Designing a minibinder for a Marinomonas 3'-5' exoribonuclease

The target is a 3'-5' exoribonuclease from Marinomonas. Its site comprises an exposed strand, a neighbouring helix rich in glutamate, and a loop.

Target sequence: MKVIVTDIETKDTLQTAVILSIGAVVVDTDTLTIGETFYCVMDENQPGRTVSESTMVWWEKQKKENPEAWSAAFPRYSMTFLKEGLNIFKEWIEETGIKRPQVFGNGPEFDNMILEHAFKTELGRSAPWDFGSNQSIRTAVLFGRELLGINPKYELSFEGCQHIAISDALHEARTLIEILKAFKGALKTEVAA

Starting binder, 63 residues: MKTPREAIKEFIELAKKVAEEEGGELLSPSLIFYSDDDGLVLEGEFIVKKDGKEKIYKKKYKR

Co-folded model of the target and the binder:
């Protein structure tokens, strides 16, 4: 089946957070391949959405230690408003042709719930996935570690820049693929024996 | 002028068509949305893999 792995960058950890960017990746769980990807950076001026001091302290640290991630999150000339960015994200999901997609966050209590809140407040509608379709990369990682003895989140080399939404989403997608690959490999070993 | 939806649809269709015409596997159609001085920009990139070789294709759409 095809699923969506999403990652966001924000200025808070509450459901009302200012959303700086959305990264998303299609994963085919049958072929263990990465499909379409999406990346959108929004204007930080989002009336009614929240900013936390601790998150901004963390971003100030990134400005020094990881300037590429900071520059991606805070572009000089972003004019894509949150409403427009969310609508483009919805349209991208629809054009994938995936019906009622399973959507993985890291975890869904952060990525998916913030997006769902923003869809409701900005577009007056539900996110383009069912509430029961929220899935967790963290749960997959836990099972990989406890059942298979692997931790691909930390074992795979990171491609791109950490804390850029699309780079993080791709790493999460590759992590999910390695966990699924290991489960399928265990089944093949059992059958071949 | 194309709407974002029209540009997304056109890009995905283009990527599938190019991969089919080359007889290769379509990899990683990616879309990046941002704004510049002239408005909304969509940048698309995709890869076609054939016989172990990868070719990168790029397309840019402007509002």
């Amino acid at each position: 089946m095809k699923v969506i792995v999403t990652d966001i960058e924000t200025k808070d950890t509450l459901q009302t957070a200012v959303i700086l960017s959305i990264g998303a990746v299609v994963v085919d769980t049958d072929t263990l391949t990465i499909g379409e990807t999406f990346y959108c950076v929004m204007d930080e001026n989002q009336p009614g959405r929240t900013v936390s001091e601790s998150t901004m302290v963390w971003w100030e640290k990134q400005k020094k230690e990881n300037p590429e991630a900071w520059s991606a999150a805070f572009p000089r000339y972003s004019m894509t408003f949150l409403k427009e960015g969310l609508n483009i994200f919805k349209e991208w999901i629809e054009e994938t042709g995936i019906k009622r997609p399973q959507v993985f966050g890291n975890g869904p209590e952060f990525d998916n719930m913030i997006l769902e809140h923003a869809f409701k407040t900005e577009l007056g509608r539900s996110a383009p996935w069912d509430f029961g379709s929220n899935q967790s990369i963290r749960t997959a990682v836990l099972f990989g570690r406890e059942l298979l003895g692997i931790n691909p989140k930390y074992e795979l080399s990171f491609e791109g820049c950490q804390h850029i939404a699309i780079s993080d989403a791709l790493h999460e997608a590759r992590t999910l693929i390695e966990i699924l690959k290991a489960f399928k490999g265990a089944l093949k070993t059992e059958v071949a024996a | 002028m194309k709407t974002p939806r029209e540009a997304i649809k056109e890009f995905i269709e283009l990527a599938k068509k190019v991969a089919e015409e080359e007889g290769g596997e379509l990899l990683s159609p990616s879309l990046i949305f941002y704004s510049d001085d002239d408005g909304l920009v969509l940048e698309g990139e995709f890869i076609v893999k054939k016989d172990g070789k990868e070719k990168i294709y790029k397309k840019k759409y402007k509002r």

The binder's first strand pairs with the target strand, using the backbones of Pro29, Leu31 and Phe33 to meet target Thr37 and Tyr39. Binder Pro4, Arg5 and Ile8 face the target helix, and binder Ser35 meets the loop. All structures and binding changes here come from computer prediction, not laboratory measurement. Each trial modifies the parent sequence, meaning the best design so far.

1. Problem: Relative to the starting design, is Lys9Arg a tighter or a looser binder? Solution: Tighter, in the prediction. On the binder helix, Lys9 only grazes target Glu95, whereas Arg9 rests against it and forms a salt bridge. Arginine's longer reach and broad charged tip probably suit this carboxylate. The swap is kept.

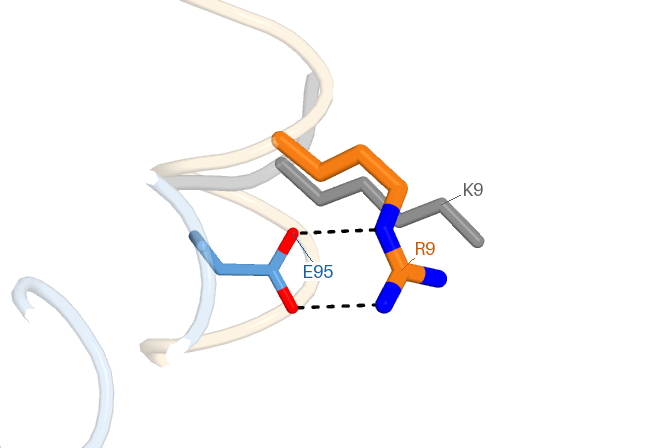
Lys9Arg beside target Glu95, with the old side chain gray, the new one orange and the target blue. Dashes in these pictures mark polar contacts in a single prediction; some don't hold up in repeat predictions, and the text doesn't count them.

2. Problem: How does Ser30Gly + Ile32Ala + Ile47Thr affect the binder? Solution: It is predicted to outperform the parent sequence. On the first strand, Gly30 gives up serine's hydrogen bond to target Thr37, while Ala32 still contacts target Tyr39. Position 47, on the second strand, has no lasting target contact either way. Smaller side chains may let the strands settle together, but no swap can be credited alone. All three carry forward.

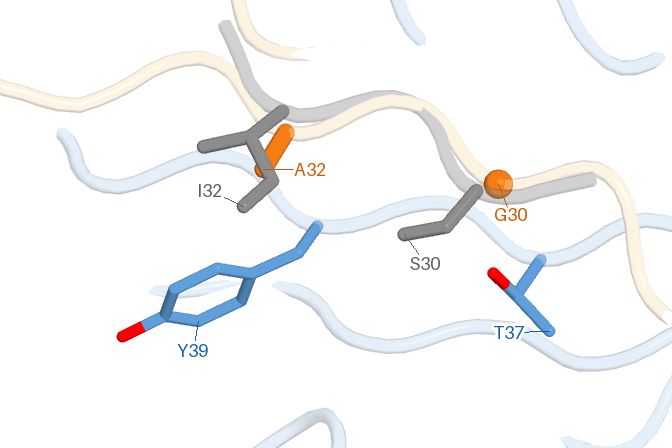
Ile32Ala and Ser30Gly with target Thr37 and Tyr39.

3. Problem: Would Ile12Arg compromise the binder's hold? Solution: Unlikely; the predicted hold stays about the same. Ile12, on the helix, has no persistent target contact, while Arg12 forms a salt bridge with target Glu36 and a hydrogen bond to the backbone of target Glu95. The cost of ordering and desolvating arginine may cancel these gains. The swap is not kept.

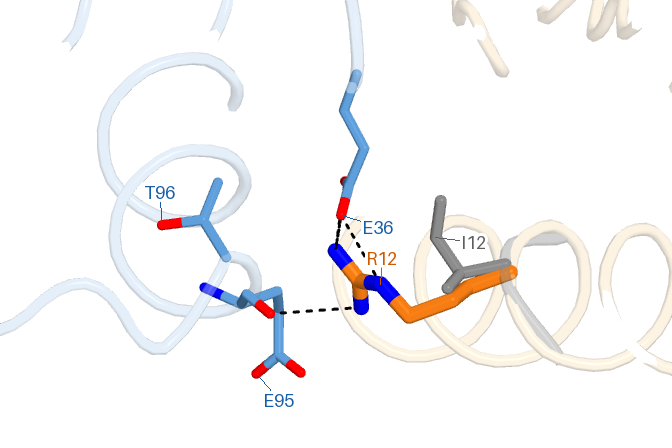
Ile12Arg with target Glu36, Glu95 and Thr96.

4. Problem: Does Pro29His + Ser35Asp + Leu40Glu bind more tightly or more loosely? Solution: Far more loosely, by prediction. In the parent sequence, Pro29 lies against target Glu36, and Ser35 and Leu40 against target Met79. The variant cannot be placed reliably, so its contacts are unknown. Two new carboxylates near a methionine and an acidic helix are plausible culprits. The parent sequence stands.

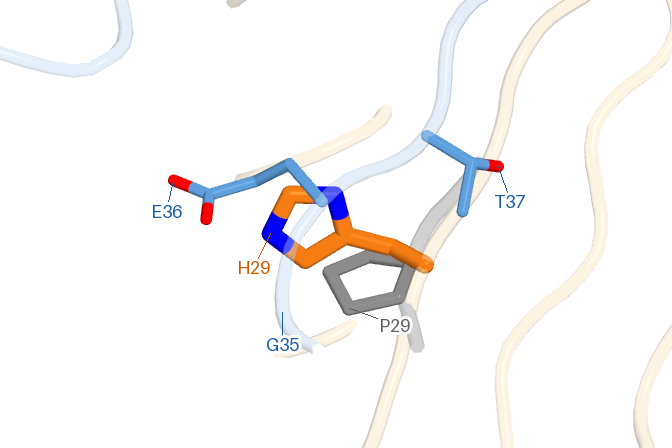
Pro29His, overlaid on the parent's pose, with target Gly35, Glu36 and Thr37.

5. Problem: How does Arg5Asn + Leu31Thr + Asp36Val compare with the parent sequence? Solution: It is expected to underperform badly. Binder Arg5 forms salt bridges with target Glu94 and Glu95, Leu31 pairs with the target strand, and the loop residue Asp36 skims target Tyr77. No trustworthy arrangement emerges for the variant. Neutral asparagine cannot replace those bridges, though the other swaps may also contribute. None is kept.

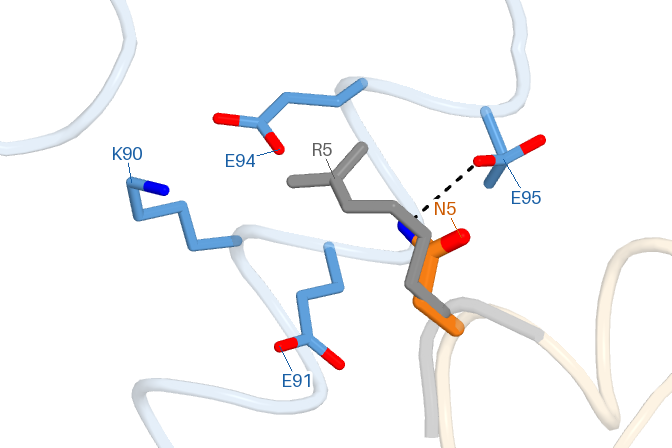
Arg5Asn with target Lys90, Glu91, Glu94 and Glu95.

6. Problem: Would Leu42Ala weaken the hold on the target? Solution: Unlikely; the modelled hold tightens greatly. Neither side chain at this second-strand position steadily touches the target. Elsewhere, binder Ser35 gains a hydrogen bond to target Thr80, while binder Arg5, Tyr34 and Leu40 shed contacts. These shifts do not readily explain so large a gain; repacking within the binder might. Ala42 joins the parent sequence.

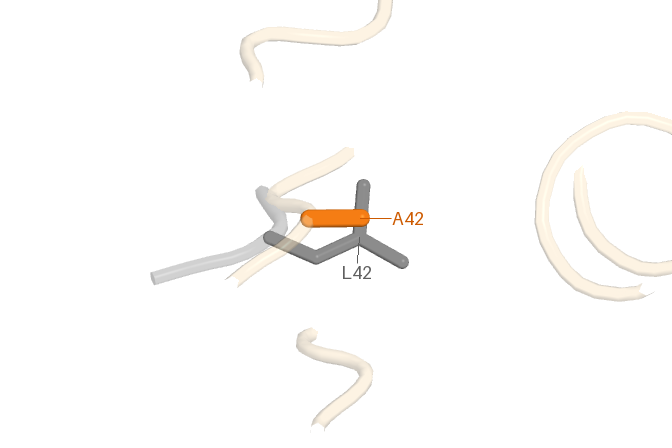
Leu42Ala, with no target residue near enough to draw.

7. Problem: Is Pro4Leu a tighter or a looser binder? Solution: Much looser, as computed. Pro4, on the binder helix, sits against target Ile88, and Leu4 reaches target Glu91 as well. However, binder Arg5 stops packing against that glutamate, and binder Ser35 loses hydrogen bonds to the target loop. Leucine's bulk, or the loss of proline's rigidity, may shift how the binder sits. Pro4 stays.

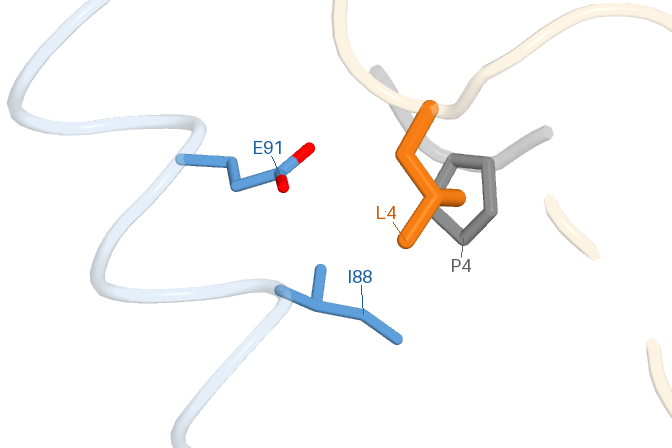
Pro4Leu with target Ile88 and Glu91.

8. Problem: What does Leu31Met do to the binder? Solution: The variant is predicted to roughly match the parent sequence. Both residues make backbone hydrogen bonds with target Thr37 and Tyr39. A similarly sized hydrophobic side chain presumably leaves that pairing undisturbed. Leu31 remains.

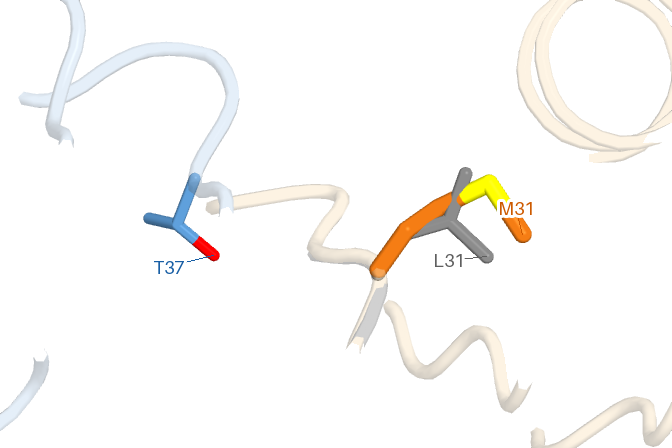
Leu31Met with target Thr37.

9. Problem: Would Arg5His compromise the hold? Solution: Yes, the predicted hold weakens. His5 still touches target Glu91, but arginine's salt bridges to target Glu94 and Glu95 disappear. Shorter and mostly uncharged, histidine seems poorly suited to this acidic patch. The swap is dropped.

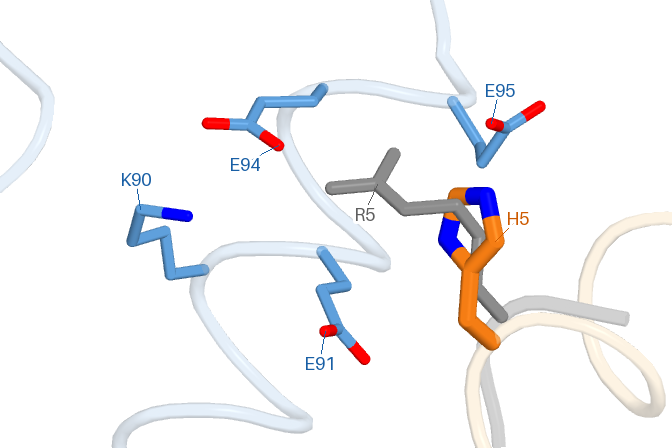
Arg5His with target Lys90, Glu91, Glu94 and Glu95.

10. Problem: Does Ala32Ser tighten or loosen binding? Solution: Neither; predicted affinity is about level. Both small side chains lie against target Tyr39, and the added hydroxyl gains no hydrogen bond to the target, so it apparently offers little. Ala32 remains.

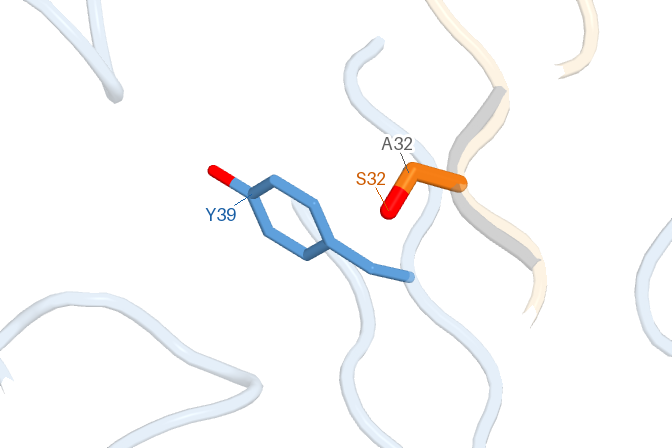
Ala32Ser with target Tyr39.

11. Problem: How does Arg5Lys + Arg9Tyr + Ala32Ile fare? Solution: It is computed to fall far below the parent sequence. Lys5 merely brushes target Glu91, Tyr9 touches target Glu95 without a charge to offer, and Ile32 maintains contact with target Tyr39. Both helix positions lose their salt bridges, a likely cause. In this combination, keeping a positive charge at position 5 does not preserve arginine's interactions. The swaps are discarded.

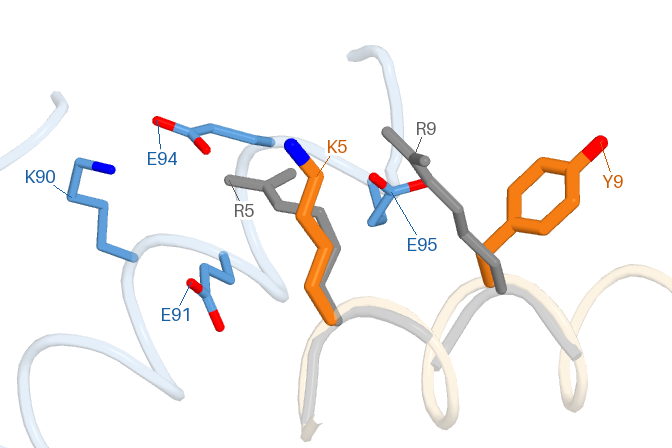
Arg5Lys and Arg9Tyr with target Lys90, Glu91, Glu94 and Glu95.

12. Problem: Would Arg5Tyr + Asp36Glu + Leu40Gln loosen the binder's grip? Solution: Yes, severely, according to the prediction. Tyr5 lies against target Asn87 and Glu91 but forfeits the salt bridges. Gln40 trades leucine's contact with target Ile88 for hydrogen bonds to target Thr80 and Glu84, while binder position 36 stays peripheral. The new polar contacts apparently cannot repay the losses. Nothing carries forward.

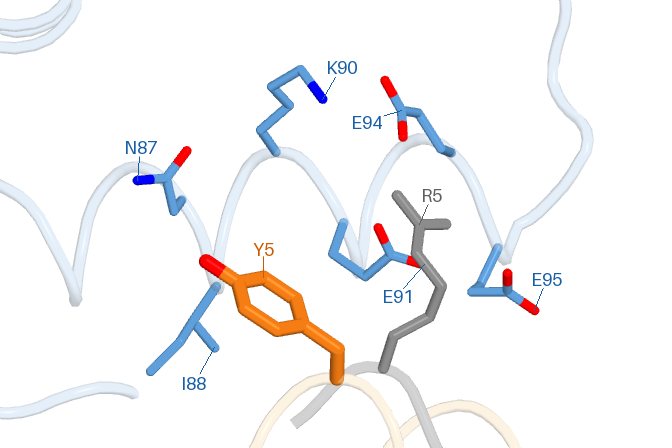
Arg5Tyr with target Asn87, Glu91, Glu94, Glu95 and their neighbours.

13. Problem: Is Leu31Gln + Ala32Val + Gly39Lys tighter or looser than the parent sequence? Solution: Far looser, as modelled. Binder Leu31 and Ala32 line the target strand, and the loop residue Gly39 just reaches target Met79. The variant finds no dependable placement, so new contacts cannot explain the result. A polar residue at 31 or the loss of a flexible glycine might disturb the binder's fold. The parent sequence is unchanged.

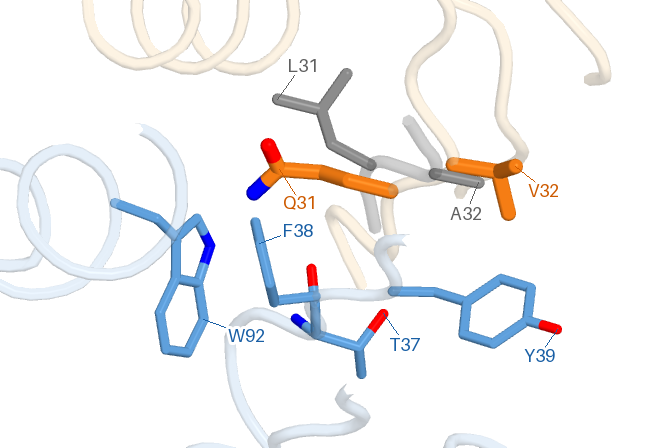
Leu31Gln and Ala32Val, overlaid on the parent's pose, with target Thr37, Phe38, Tyr39 and Trp92.

14. Problem: How does Pro29Thr + Leu40His + Arg63Tyr affect the binder? Solution: It is expected to outperform the parent sequence. Thr29 preserves backbone pairing with target Thr37. Binder position 40 moves from target Ile88 to Met79 and Thr80. The terminal Tyr63, unlike the parent's arginine, settles against target Thr80 and Ile88, and binder Arg5 adds a salt bridge to target Glu91. The two rings may cover the surface between loop and helix better, though individual contributions are unresolved. All three swaps are adopted.

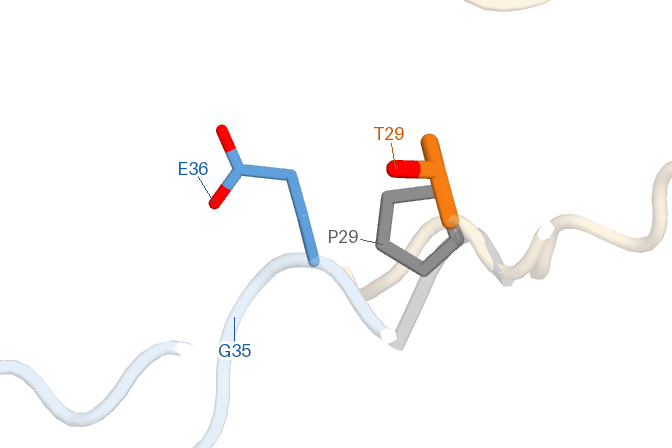
Pro29Thr with target Gly35 and Glu36.

15. Problem: Would Arg5Asn alone compromise the hold? Solution: Yes, the predicted loss is large. Asn5 still touches target Glu91, but the salt bridges to target Glu91, Glu94 and Glu95 vanish. Binder Arg9 picks up a bridge to target Glu91 without rescuing the design, which suggests that position 5 itself needs charge and reach. Arg5 stays.

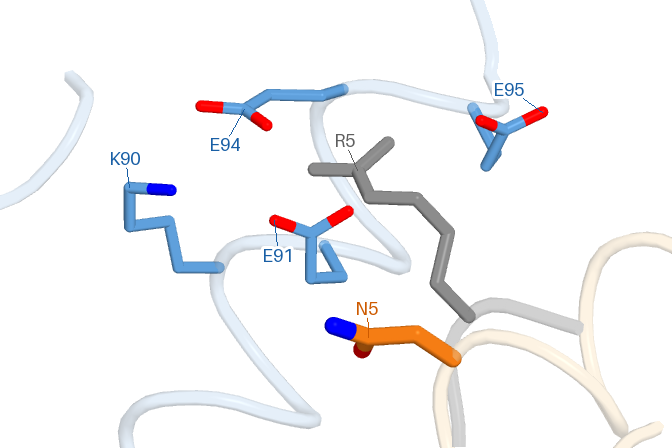
Arg5Asn beside target Lys90, Glu91, Glu94 and Glu95.

16. Problem: Is Arg9Lys + Ser28Asn + Thr29Pro a tighter or a looser binder? Solution: Neither; computed affinity roughly matches the parent sequence. Lys9 touches target Glu95 without the salt bridge, Asn28 skims target Ile34 and Gly35, and Pro29 keeps the strand pairing while adding contact with target Glu36. Either Arg9 matters less in this setting or the swaps offset one another. They are not adopted.

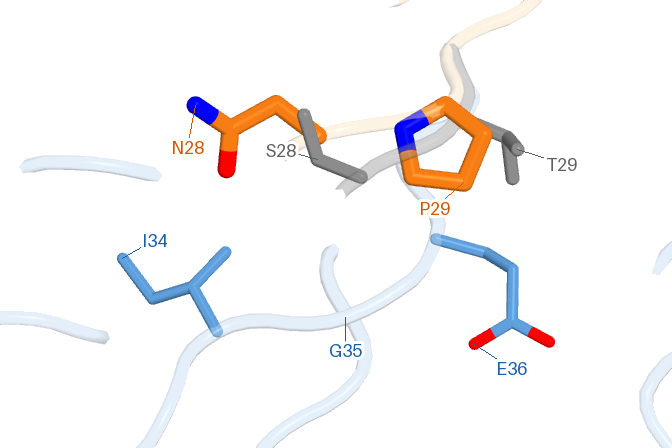
Thr29Pro and Ser28Asn with target Ile34, Gly35 and Glu36.

The best design comes from trial 14 and is predicted to bind far better than the start. It carries Lys9Arg + Pro29Thr + Ser30Gly + Ile32Ala + Leu40His + Leu42Ala + Ile47Thr + Arg63Tyr.

Final binder: MKTPREAIREFIELAKKVAEEEGGELLSTGLAFYSDDDGHVAEGEFTVKKDGKEKIYKKKYKY

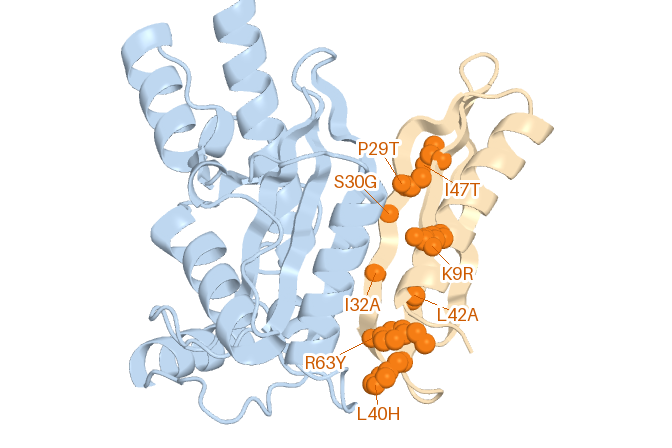
The final complex, with the target pale blue, the binder pale orange and side chains that differ from the start as orange spheres.

What, then, does this target want? The predictions most consistently favor arginine at binder position 5, facing target Glu91, Glu94 and Glu95, with Arg9 in a supporting role. They favor compact Pro4 against target Ile88, and backbone pairing through binder positions 29, 31 and 33, with leucine or methionine at 31 and alanine or serine at 32. Binder Ile8 and Phe33 supply hydrophobic contact and Ser35 meets the target loop, though none is tested alone. Binder His40 and Tyr63 are favored as part of a group, and Ala42 strongly so despite having no steady target contact.

The predictions argue against replacing binder Arg5 or putting leucine at position 4. Less certainly, since those swaps come in combinations, they disfavor acidic residues at binder positions 35 and 40 and polar ones at 31. Extra contacts alone, as at binder position 12, do not guarantee better predicted binding.